Target: SET domain-containing protein (Hyphomicrobiales), possibly one domain of a longer protein: MVDKVFDRSSVVYVRNVPRKGRGVFANIPFKIGDVIERAPTWGFDEVQANLIDRTALFEYYFVRHDRNLKLDCMTGYIVFGFISIVNHSPDPNAEIRWADEDSGAWASIIAIKDIKVDEEITHRYTNISAYPDAIKFVK
Starting binder, a minibinder of 86 residues: SEIRRRLRRLLGEFVDQYPDPHFEPIARRFREALYDHHREVPLTRERIEEVILRFLRVVVPNPADRRIFRRWLRRNRGRFEAIFGL

Structure prediction before any mutation:
Amino acid sequence: MVDKVFDRSSVVYVRNVPRKGRGVFANIPFKIGDVIERAPTWGFDEVQANLIDRTALFEYYFVRHDRNLKLDCMTGYIVFGFISIVNHSPDPNAEIRWADEDSGAWASIIAIKDIKVDEEITHRYTNISAYPDAIKFVK
Amino acid sequence: SEIRRRLRRLLGEFVDQYPDPHFEPIARRFREALYDHHREVPLTRERIEEVILRFLRVVVPNPADRRIFRRWLRRNRGRFEAIFGL
């Protein structure tokens, strides 16, 4: 028996995945296009990022490549939701979508395939060409 | 150069262990950035972790991918230090 940890809406659950840590799993079926979760975020600047990078949070925050240019975009975002726990797959069943609103930046995880109950929810950054080809470390 | 060749070989091992083609361009971008940085500002034992983390932040913006790559780099930290003479 798998030891499930439910959210308040009971649509996903968390459990340990051997050798990978925790993962997020479907507790209901999802269809292509369904919003699995929509979560608020907290943005942080580069000074804060340099501190955060020394902690375990380095493995759980997002850097956005999705946006149109914004005047005050942050260096990174903590997502307050199951989205931050979702694991990578080379053949993912979900993707992350960002929305900027008056209340701040929001992250959603959207099914890109039909997902069955007990299937692990996974994602992958789908646009590898958006990754920078060259980087310069500024002192 | 010898450093660049050794980095390519080491990061090739990562790509071989995680045979998702997604990781090949990530590893390539990371090793090129690290090498280019070292040429301009030689790495030190004190700074190498900070430099790795900053390049990982840029090259791997998704935390799920970053967990995979960061954990491999951590297990192989001594080999990176040896390549740079640290």
């Amino acid at each position: 028996m798998v030891d499930k940890v439910f959210d308040r809406s009971s649509v996903v659950y968390v459990r340990n995945v051997p050798r990978k840590g925790r993962g997020v799993f479907a507790n209901i079926p999802f269809k292509i296009g369904d919003v699995i979760e929509r979560a608020p975020t907290w943005g942080f600047d580069e000074v804060q990022a340099n501190l955060i990078d020394r902690t375990a949070l380095f493995e759980y925050y997002f850097v956005r490549h999705d946006r149109n240019l914004k005047l005050d975009c942050m260096t990174g975002y903590i997502v307050f939701g199951f989205i931050s726990i979702v694991n990578h797959s080379p053949d993912p069943n979900a993707e992350i979508r960002w929305a900027d609103e008056d209340s701040g930046a929001w992250a959603s995880i959207i099914a890109i395939k039909d997902i069955k109950v007990d299937e692990e929810i996974t994602h992958r950054y789908t646009n590898i060409s958006a990754y920078p080809d060259a980087i310069k470390f500024v002192k | 150069s010898e450093i660049r060749r050794r980095l390519r070989r080491l990061l090739g091992e990562f790509v071989d262990q995680y045979p998702d083609p997604h990781f090949e361009p990530i590893a390539r971008r990371f090793r090129e950035a690290l090498y280019d940085h070292h040429r301009e500002v030689p790495l030190t034992r004190e700074r190498i972790e900070e430099v790795i983390l900053r390049f990982l932040r840029v090259v791997v913006p998704n935390p799920a991918d970053r967990r995979i790559f960061r954990r491999w780099l951590r297990r192989n930290r001594g080999r990176f230090e040896a390549i740079f003479g640290l």

Every structure and every verdict on binding below was computed; nothing here was measured.

The first candidate carried a single replacement, D65E, in the binder's fourth helix. The modelled interaction got stronger, and E65 entered the reference. D65 had hydrogen-bonded to the target's H88. E65 kept that bond, packed against H88 and added a hydrogen bond to the backbone of the target's Y125. The acid is the same but one carbon longer, which probably let it reach both partners.

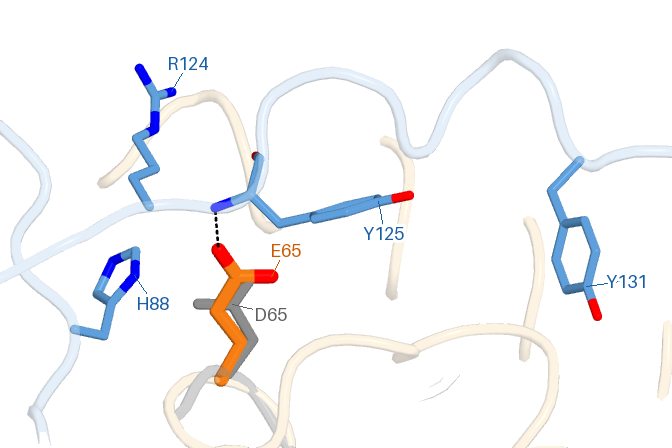
D65E, with the old side chain in gray, the new one in orange and the target's H88, R124, Y125 and Y131 in blue. In every panel, a dashed line is a polar contact in that particular model; the description keeps to bonds found in a majority of the models.

The next candidate combined G12R + H37A + P61G + N62S. It was expected to be a stronger binder than the reference, and all four replacements were kept. Positions 12 (first helix) and 37 (second helix) had no steady target contact before or after. In the loop before the fourth helix, P61 had paired backbone to backbone with the target's V63 and packed on V63, H65 and Y125; G61 kept only the backbone pairing. N62 had hydrogen-bonded to the target's H123 and packed on Y125, and S62 kept only the packing. The loop thus lost contacts while the prediction improved. The contacts don't explain this, and the four effects can't be separated.

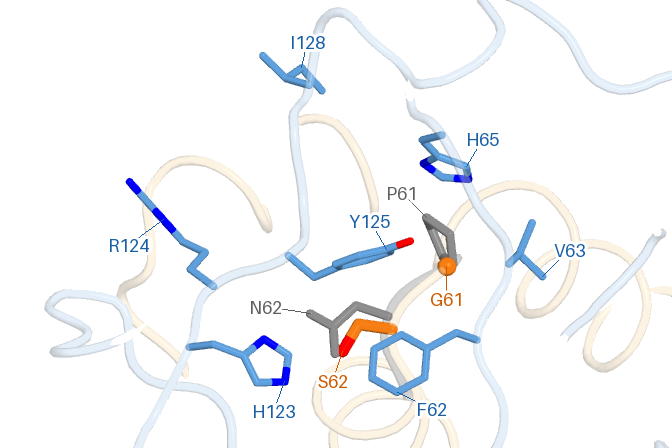
P61G and N62S, with the target's F62, V63, H65, H123, R124, Y125 and I128.

V51Q changed a residue in the third helix that packed on the target's F137. The modelled interface deteriorated, so V51 stayed in the reference. Q51 still touched F137, so the contact itself was not lost. A likely reason is that a polar amide is a poorer neighbor for an aromatic ring than a greasy valine.

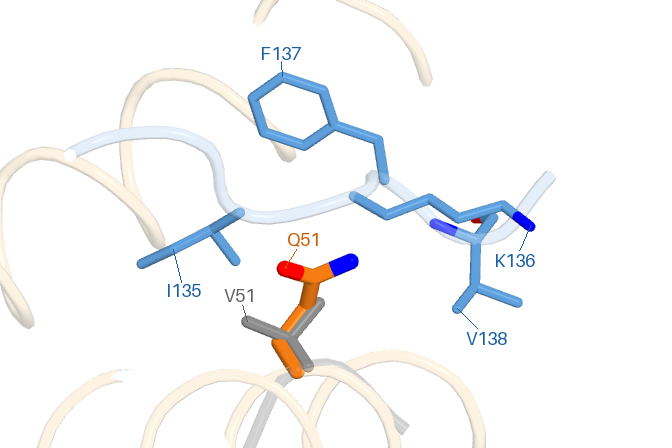
V51Q, with the target's I135, K136, F137 and V138.

Another candidate joined D20A + I26M + A33E + F55Y, spread over the loop before the second helix, that helix and the third. The modelled interaction became much weaker, and none of the four was kept. D20 had hydrogen-bonded to the target's H88, packed on P90 and formed a salt bridge with R124; A20 did none of this. I26 had packed on the target's Y131, while M26 made no steady contact. E33 still packed on F137 and added K136, and residue 55 moved from packing on I135 to packing on F137. Losing the charged and polar contacts of D20 probably contributed, but no replacement was tested alone.

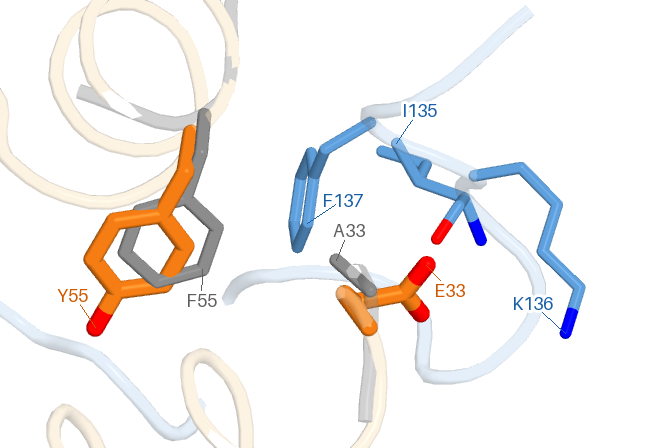
A33E and F55Y, with the target's I135, K136 and F137.

R70H lay in the fourth helix, where R70 packed on the target's F58 and E59 and formed a salt bridge with E59. This replacement was expected to help, and H70 joined the reference. The histidine still packed on F58 and exchanged the salt bridge for a hydrogen bond to E59. The binder's R71 and R74 also formed salt bridges with E59, so a third arginine there may have been dispensable.

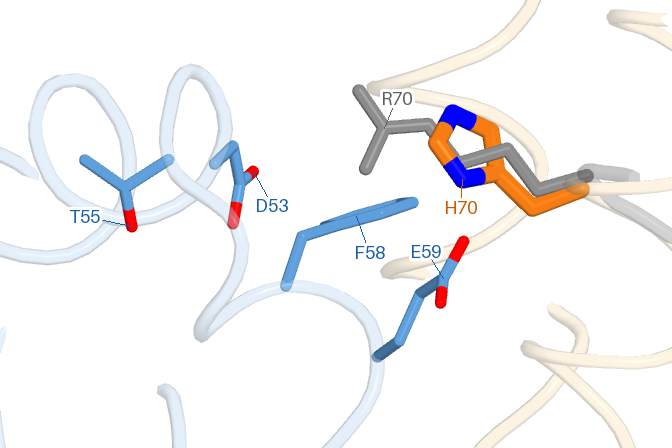
R70H, with the target's D53, T55, F58 and E59.

The candidate H22Q + E46N + E50A + L53I left the modelled interface about as good as before, and the reference was unchanged. In the second helix, Q22 kept the packing on the target's R124 and gained a hydrogen bond to the backbone of T126. In the third, E46 lost its salt bridge with the target's R54 on becoming asparagine, and E50, which had made only marginal contact, touched nothing as alanine. I53 still packed on D53 and F58 but no longer on the target's R54. Gains and losses may have offset one another, though the combination can't show which mattered.

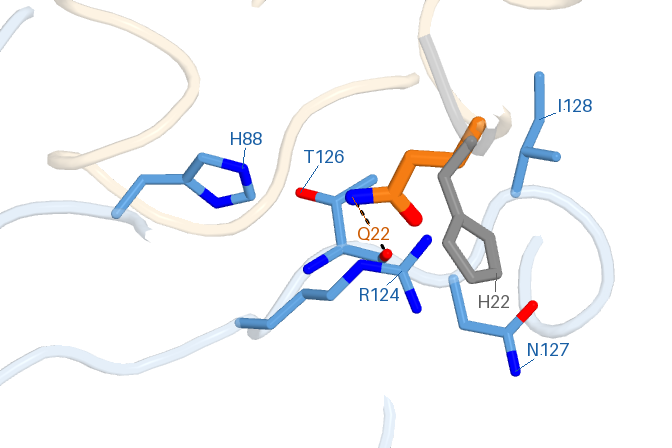
H22Q, with the target's H88, R124, T126, N127 and I128.

F23L replaced an aromatic residue in the second helix that packed on the target's H88. No real change was predicted, and F23 was retained. L23 packed on H88 too, so an aliphatic side chain seems to serve about as well here. The salt bridge between the binder's D20 and the target's R124 disappeared from this model without a visible penalty.

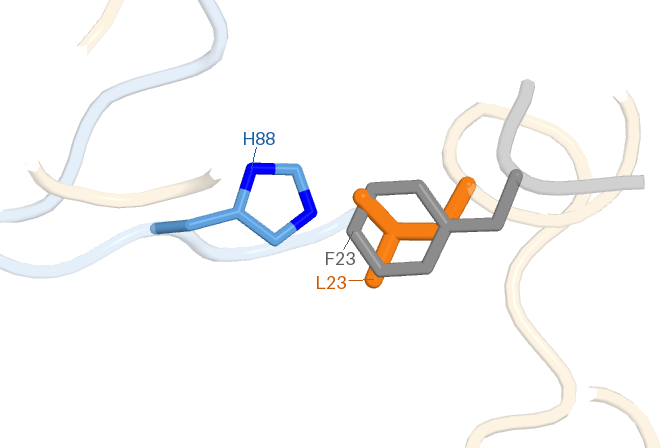
F23L, with the target's H88.

S62Y returned to the loop before the fourth helix, where S62 packed only on the target's Y125. The modelled interface improved, and Y62 became part of the reference. The tyrosine packed on F62, I96, H123 and Y125 and hydrogen-bonded to W98. A large aromatic side chain probably suits this mostly aromatic patch because it can fill space that serine left empty, while its hydroxyl can still form a polar contact.

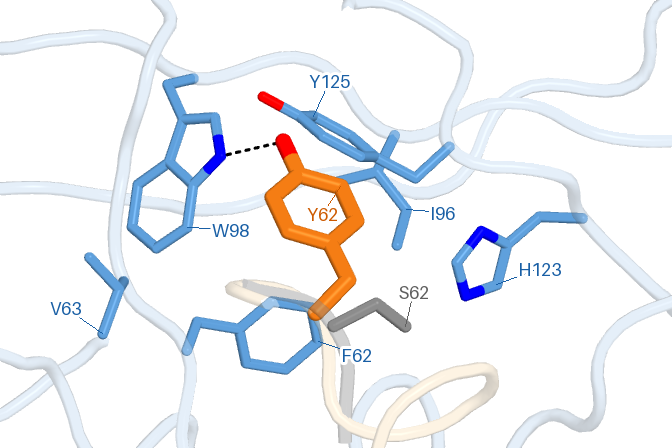
S62Y, with the target's F62, V63, I96, W98, H123 and Y125.

R57L altered the third helix at a residue with salt bridges to the target's E46 and D53, a hydrogen bond to N50, and packing on A49, Y61 and T75. The candidate was expected to be a much weaker binder, and R57 stayed. L57 packed on Y61, V63 and T75 but could make none of the polar contacts. The probable cost is two target acids deprived of their positively charged partner, which added greasy contact did not repay.

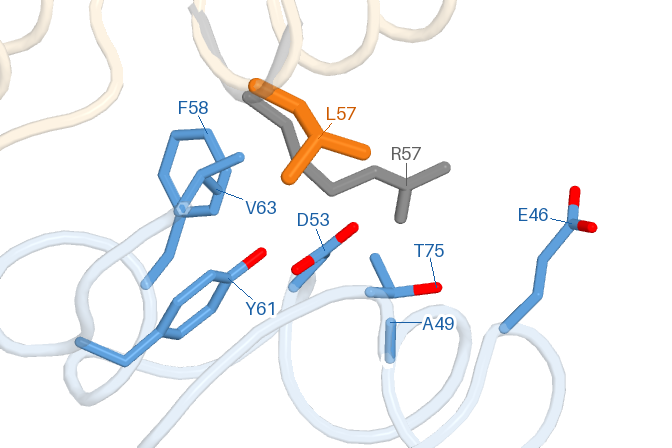
R57L, with the target's E46, A49, D53, F58, Y61, V63 and T75.

V58Q, one position along the same helix, exchanged a greasy side chain for a polar one. The modelled interaction was essentially unchanged, and V58 stayed in the reference. V58 had packed on the target's P132 and I135. Q58 gave up P132, kept I135 and hydrogen-bonded to the backbone of K136. The new bond may have made up for the lost packing.

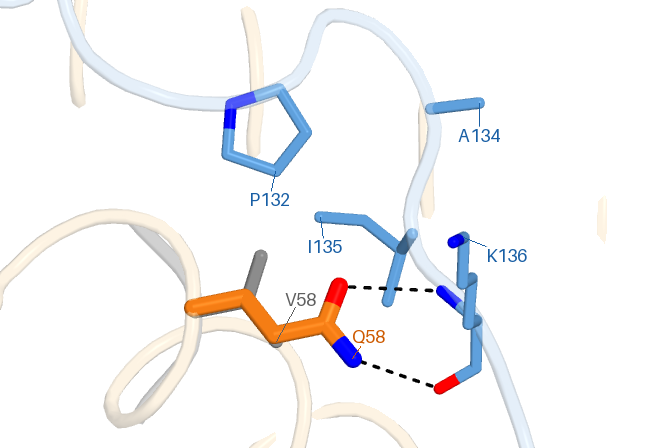
V58Q, with the target's P132, A134, I135 and K136.

The candidate L53A + V59E + E65H + R74Y changed the third and fourth helices together. The modelled interface deteriorated badly, and the reference stood. L53 had packed on the target's D53, R54 and F58, whereas A53 only grazed F58. At position 59 the backbone hydrogen bond to Y131 survived, but the packing on Y131 and I135 was gone. H65 still bonded to and packed on H88 and Y125, so that site kept its contacts. Y74 lost the salt bridge that R74 had made with E59. Lost greasy packing and lost charge pairing are both plausible causes, and this combination can't rank them.

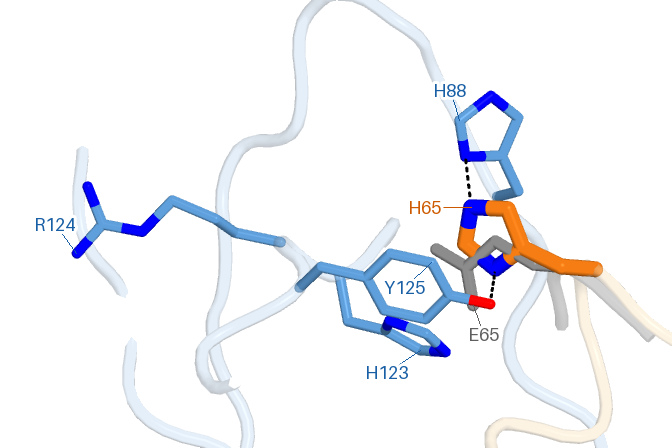
E65H, with the target's H88, H123, R124 and Y125.

R67L addressed an arginine in the fourth helix that hydrogen-bonded to the backbone of the target's E59, S84, I85 and V86 and to the side chain of N87, while packing on E59 and Y60. It was expected to hurt severely, and R67 was retained. L67 kept only the packing on E59. Leucine's side chain cannot hydrogen-bond, so the whole polar network was lost, which is the likeliest reason for the drop.

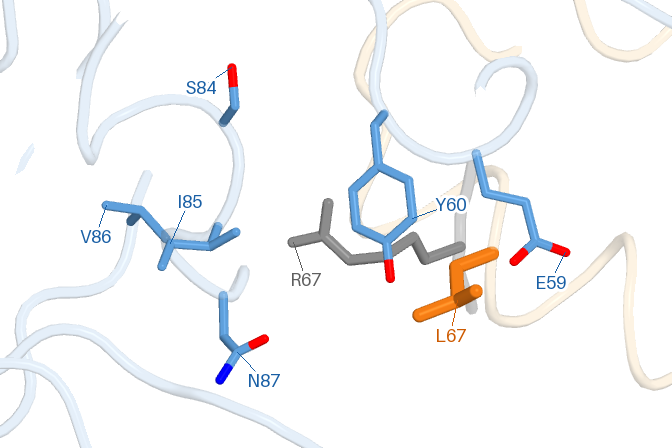
R67L, with the target's E59, Y60, S84, I85, V86 and N87.

E40D shortened an acid at the end of the second helix that had made only marginal contact with the target's F137. The prediction barely moved, and E40 remained. D40 packed on K139 and formed a salt bridge with it. The added charge pair brought no predicted benefit, and the contacts don't show why.

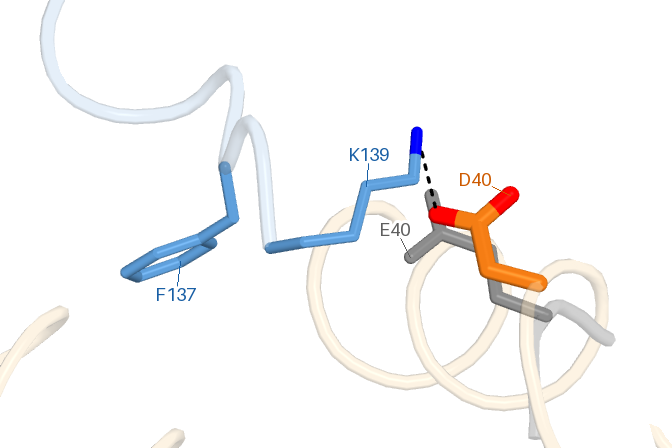
E40D, with the target's F137 and K139.

R29L removed a charge from the middle of the second helix, where R29 hydrogen-bonded to the backbone of the target's P132. The candidate was expected to bind about as well as the reference, which kept R29. L29 packed on I135 instead. One greasy contact may have stood in for one hydrogen bond, so this arginine looks far less critical than R57 or R67.

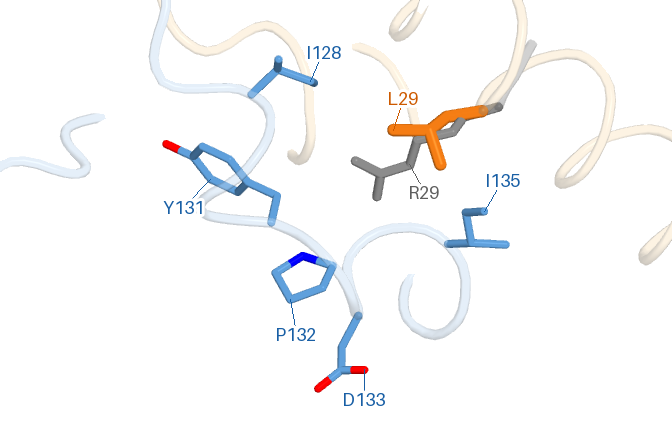
R29L, with the target's I128, Y131, P132, D133 and I135.

V59Y enlarged a side chain in the third helix that packed on the target's Y131 and I135. No clear gain or loss was predicted, and V59 stayed. Y59 kept the backbone hydrogen bond to Y131 and the old packing, then added packing on P132 and hydrogen bonds to the backbone of P132, D133 and A134. The contacts don't explain why so many additions failed to help.

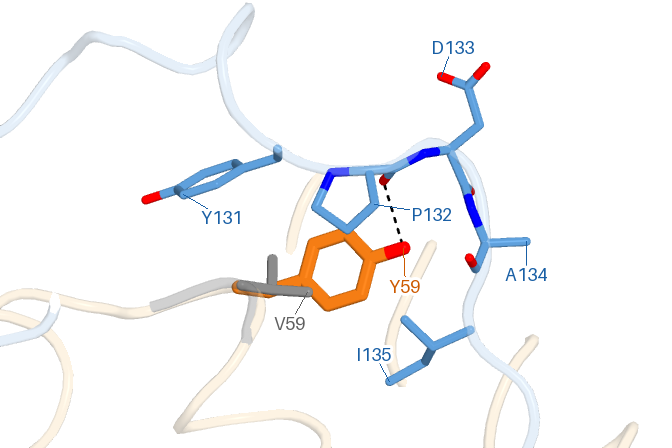
V59Y, with the target's Y131, P132, D133, A134 and I135.

The candidate R54Y + R57N + V58L + V60I covered the end of the third helix and the start of the following loop. The modelled interaction became much weaker, and the reference was not changed. Y54 still packed on the target's F137 but lost the salt bridge with E46. N57 kept just a hydrogen bond to Y61 in place of R57's salt bridges, hydrogen bond and packing. L58 packed on I135 but not P132, and residue 60 made only slight contact with Y131 in either form. The loss of positive charge facing E46 and D53 is a likely contributor, in line with R57L, though the other replacements may have added to it.

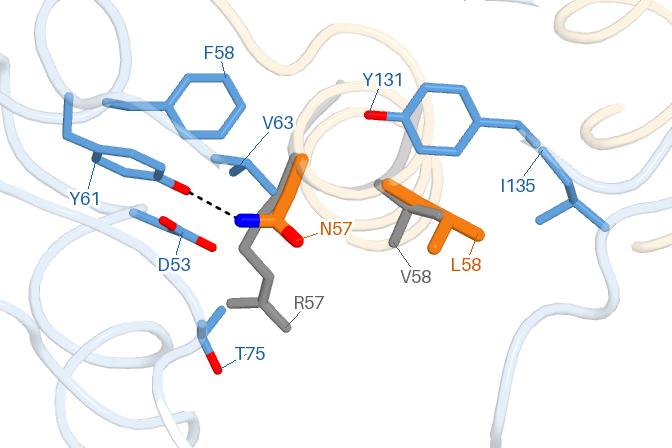
R57N and V58L, with the target's D53, F58, Y61, V63, T75, Y131 and I135.

The best design overall was therefore the reference carrying G12R, H37A, P61G, N62Y, D65E and R70H, and it is expected to be a far stronger binder than the start.
Final binder: SEIRRRLRRLLREFVDQYPDPHFEPIARRFREALYDAHREVPLTRERIEEVILRFLRVVVGYPAERRIFHRWLRRNRGRFEAIFGL

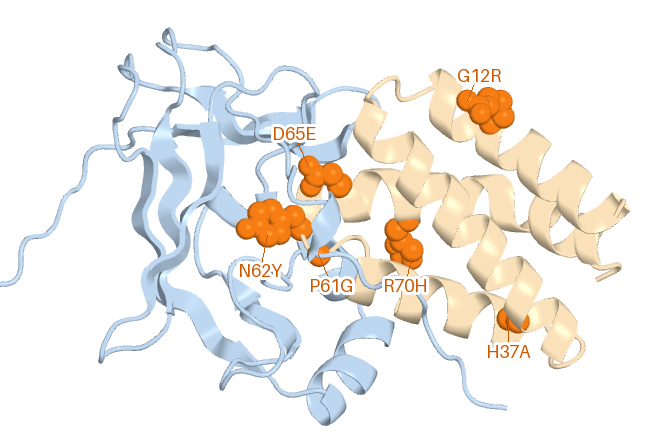
The whole final complex, with the target in pale blue, the binder in pale orange and the side chains that differ from the start as orange spheres.

The predictions favor a binder that meets this target with well-placed arginines. R57, facing E46, N50 and D53, and R67, facing the backbone from E59 to V86, are the clearest anchors: replacing either with leucine alone was costly. Position 62 favors a large aromatic side chain with a polar tip, and position 65 an acid long enough to reach H88 and Y125. Near E59, histidine at position 70 is preferred to arginine, with R71 and R74 still supplying charge.

Position 51 should stay greasy against F137. Position 53 probably wants a bulky aliphatic side chain, since isoleucine was tolerated in one combination and alanine appeared in a poor one. D20 is probably worth keeping, although its evidence also comes from a combination. Positions 23, 29, 40, 58 and 59 are more forgiving, at least to the single replacements tried; a glutamate at 59 appeared only in a combination that did badly. Above all, avoid trading the arginines at 57 and 67 for side chains that cannot replace their polar contacts, and don't assume that more contacts mean a better design.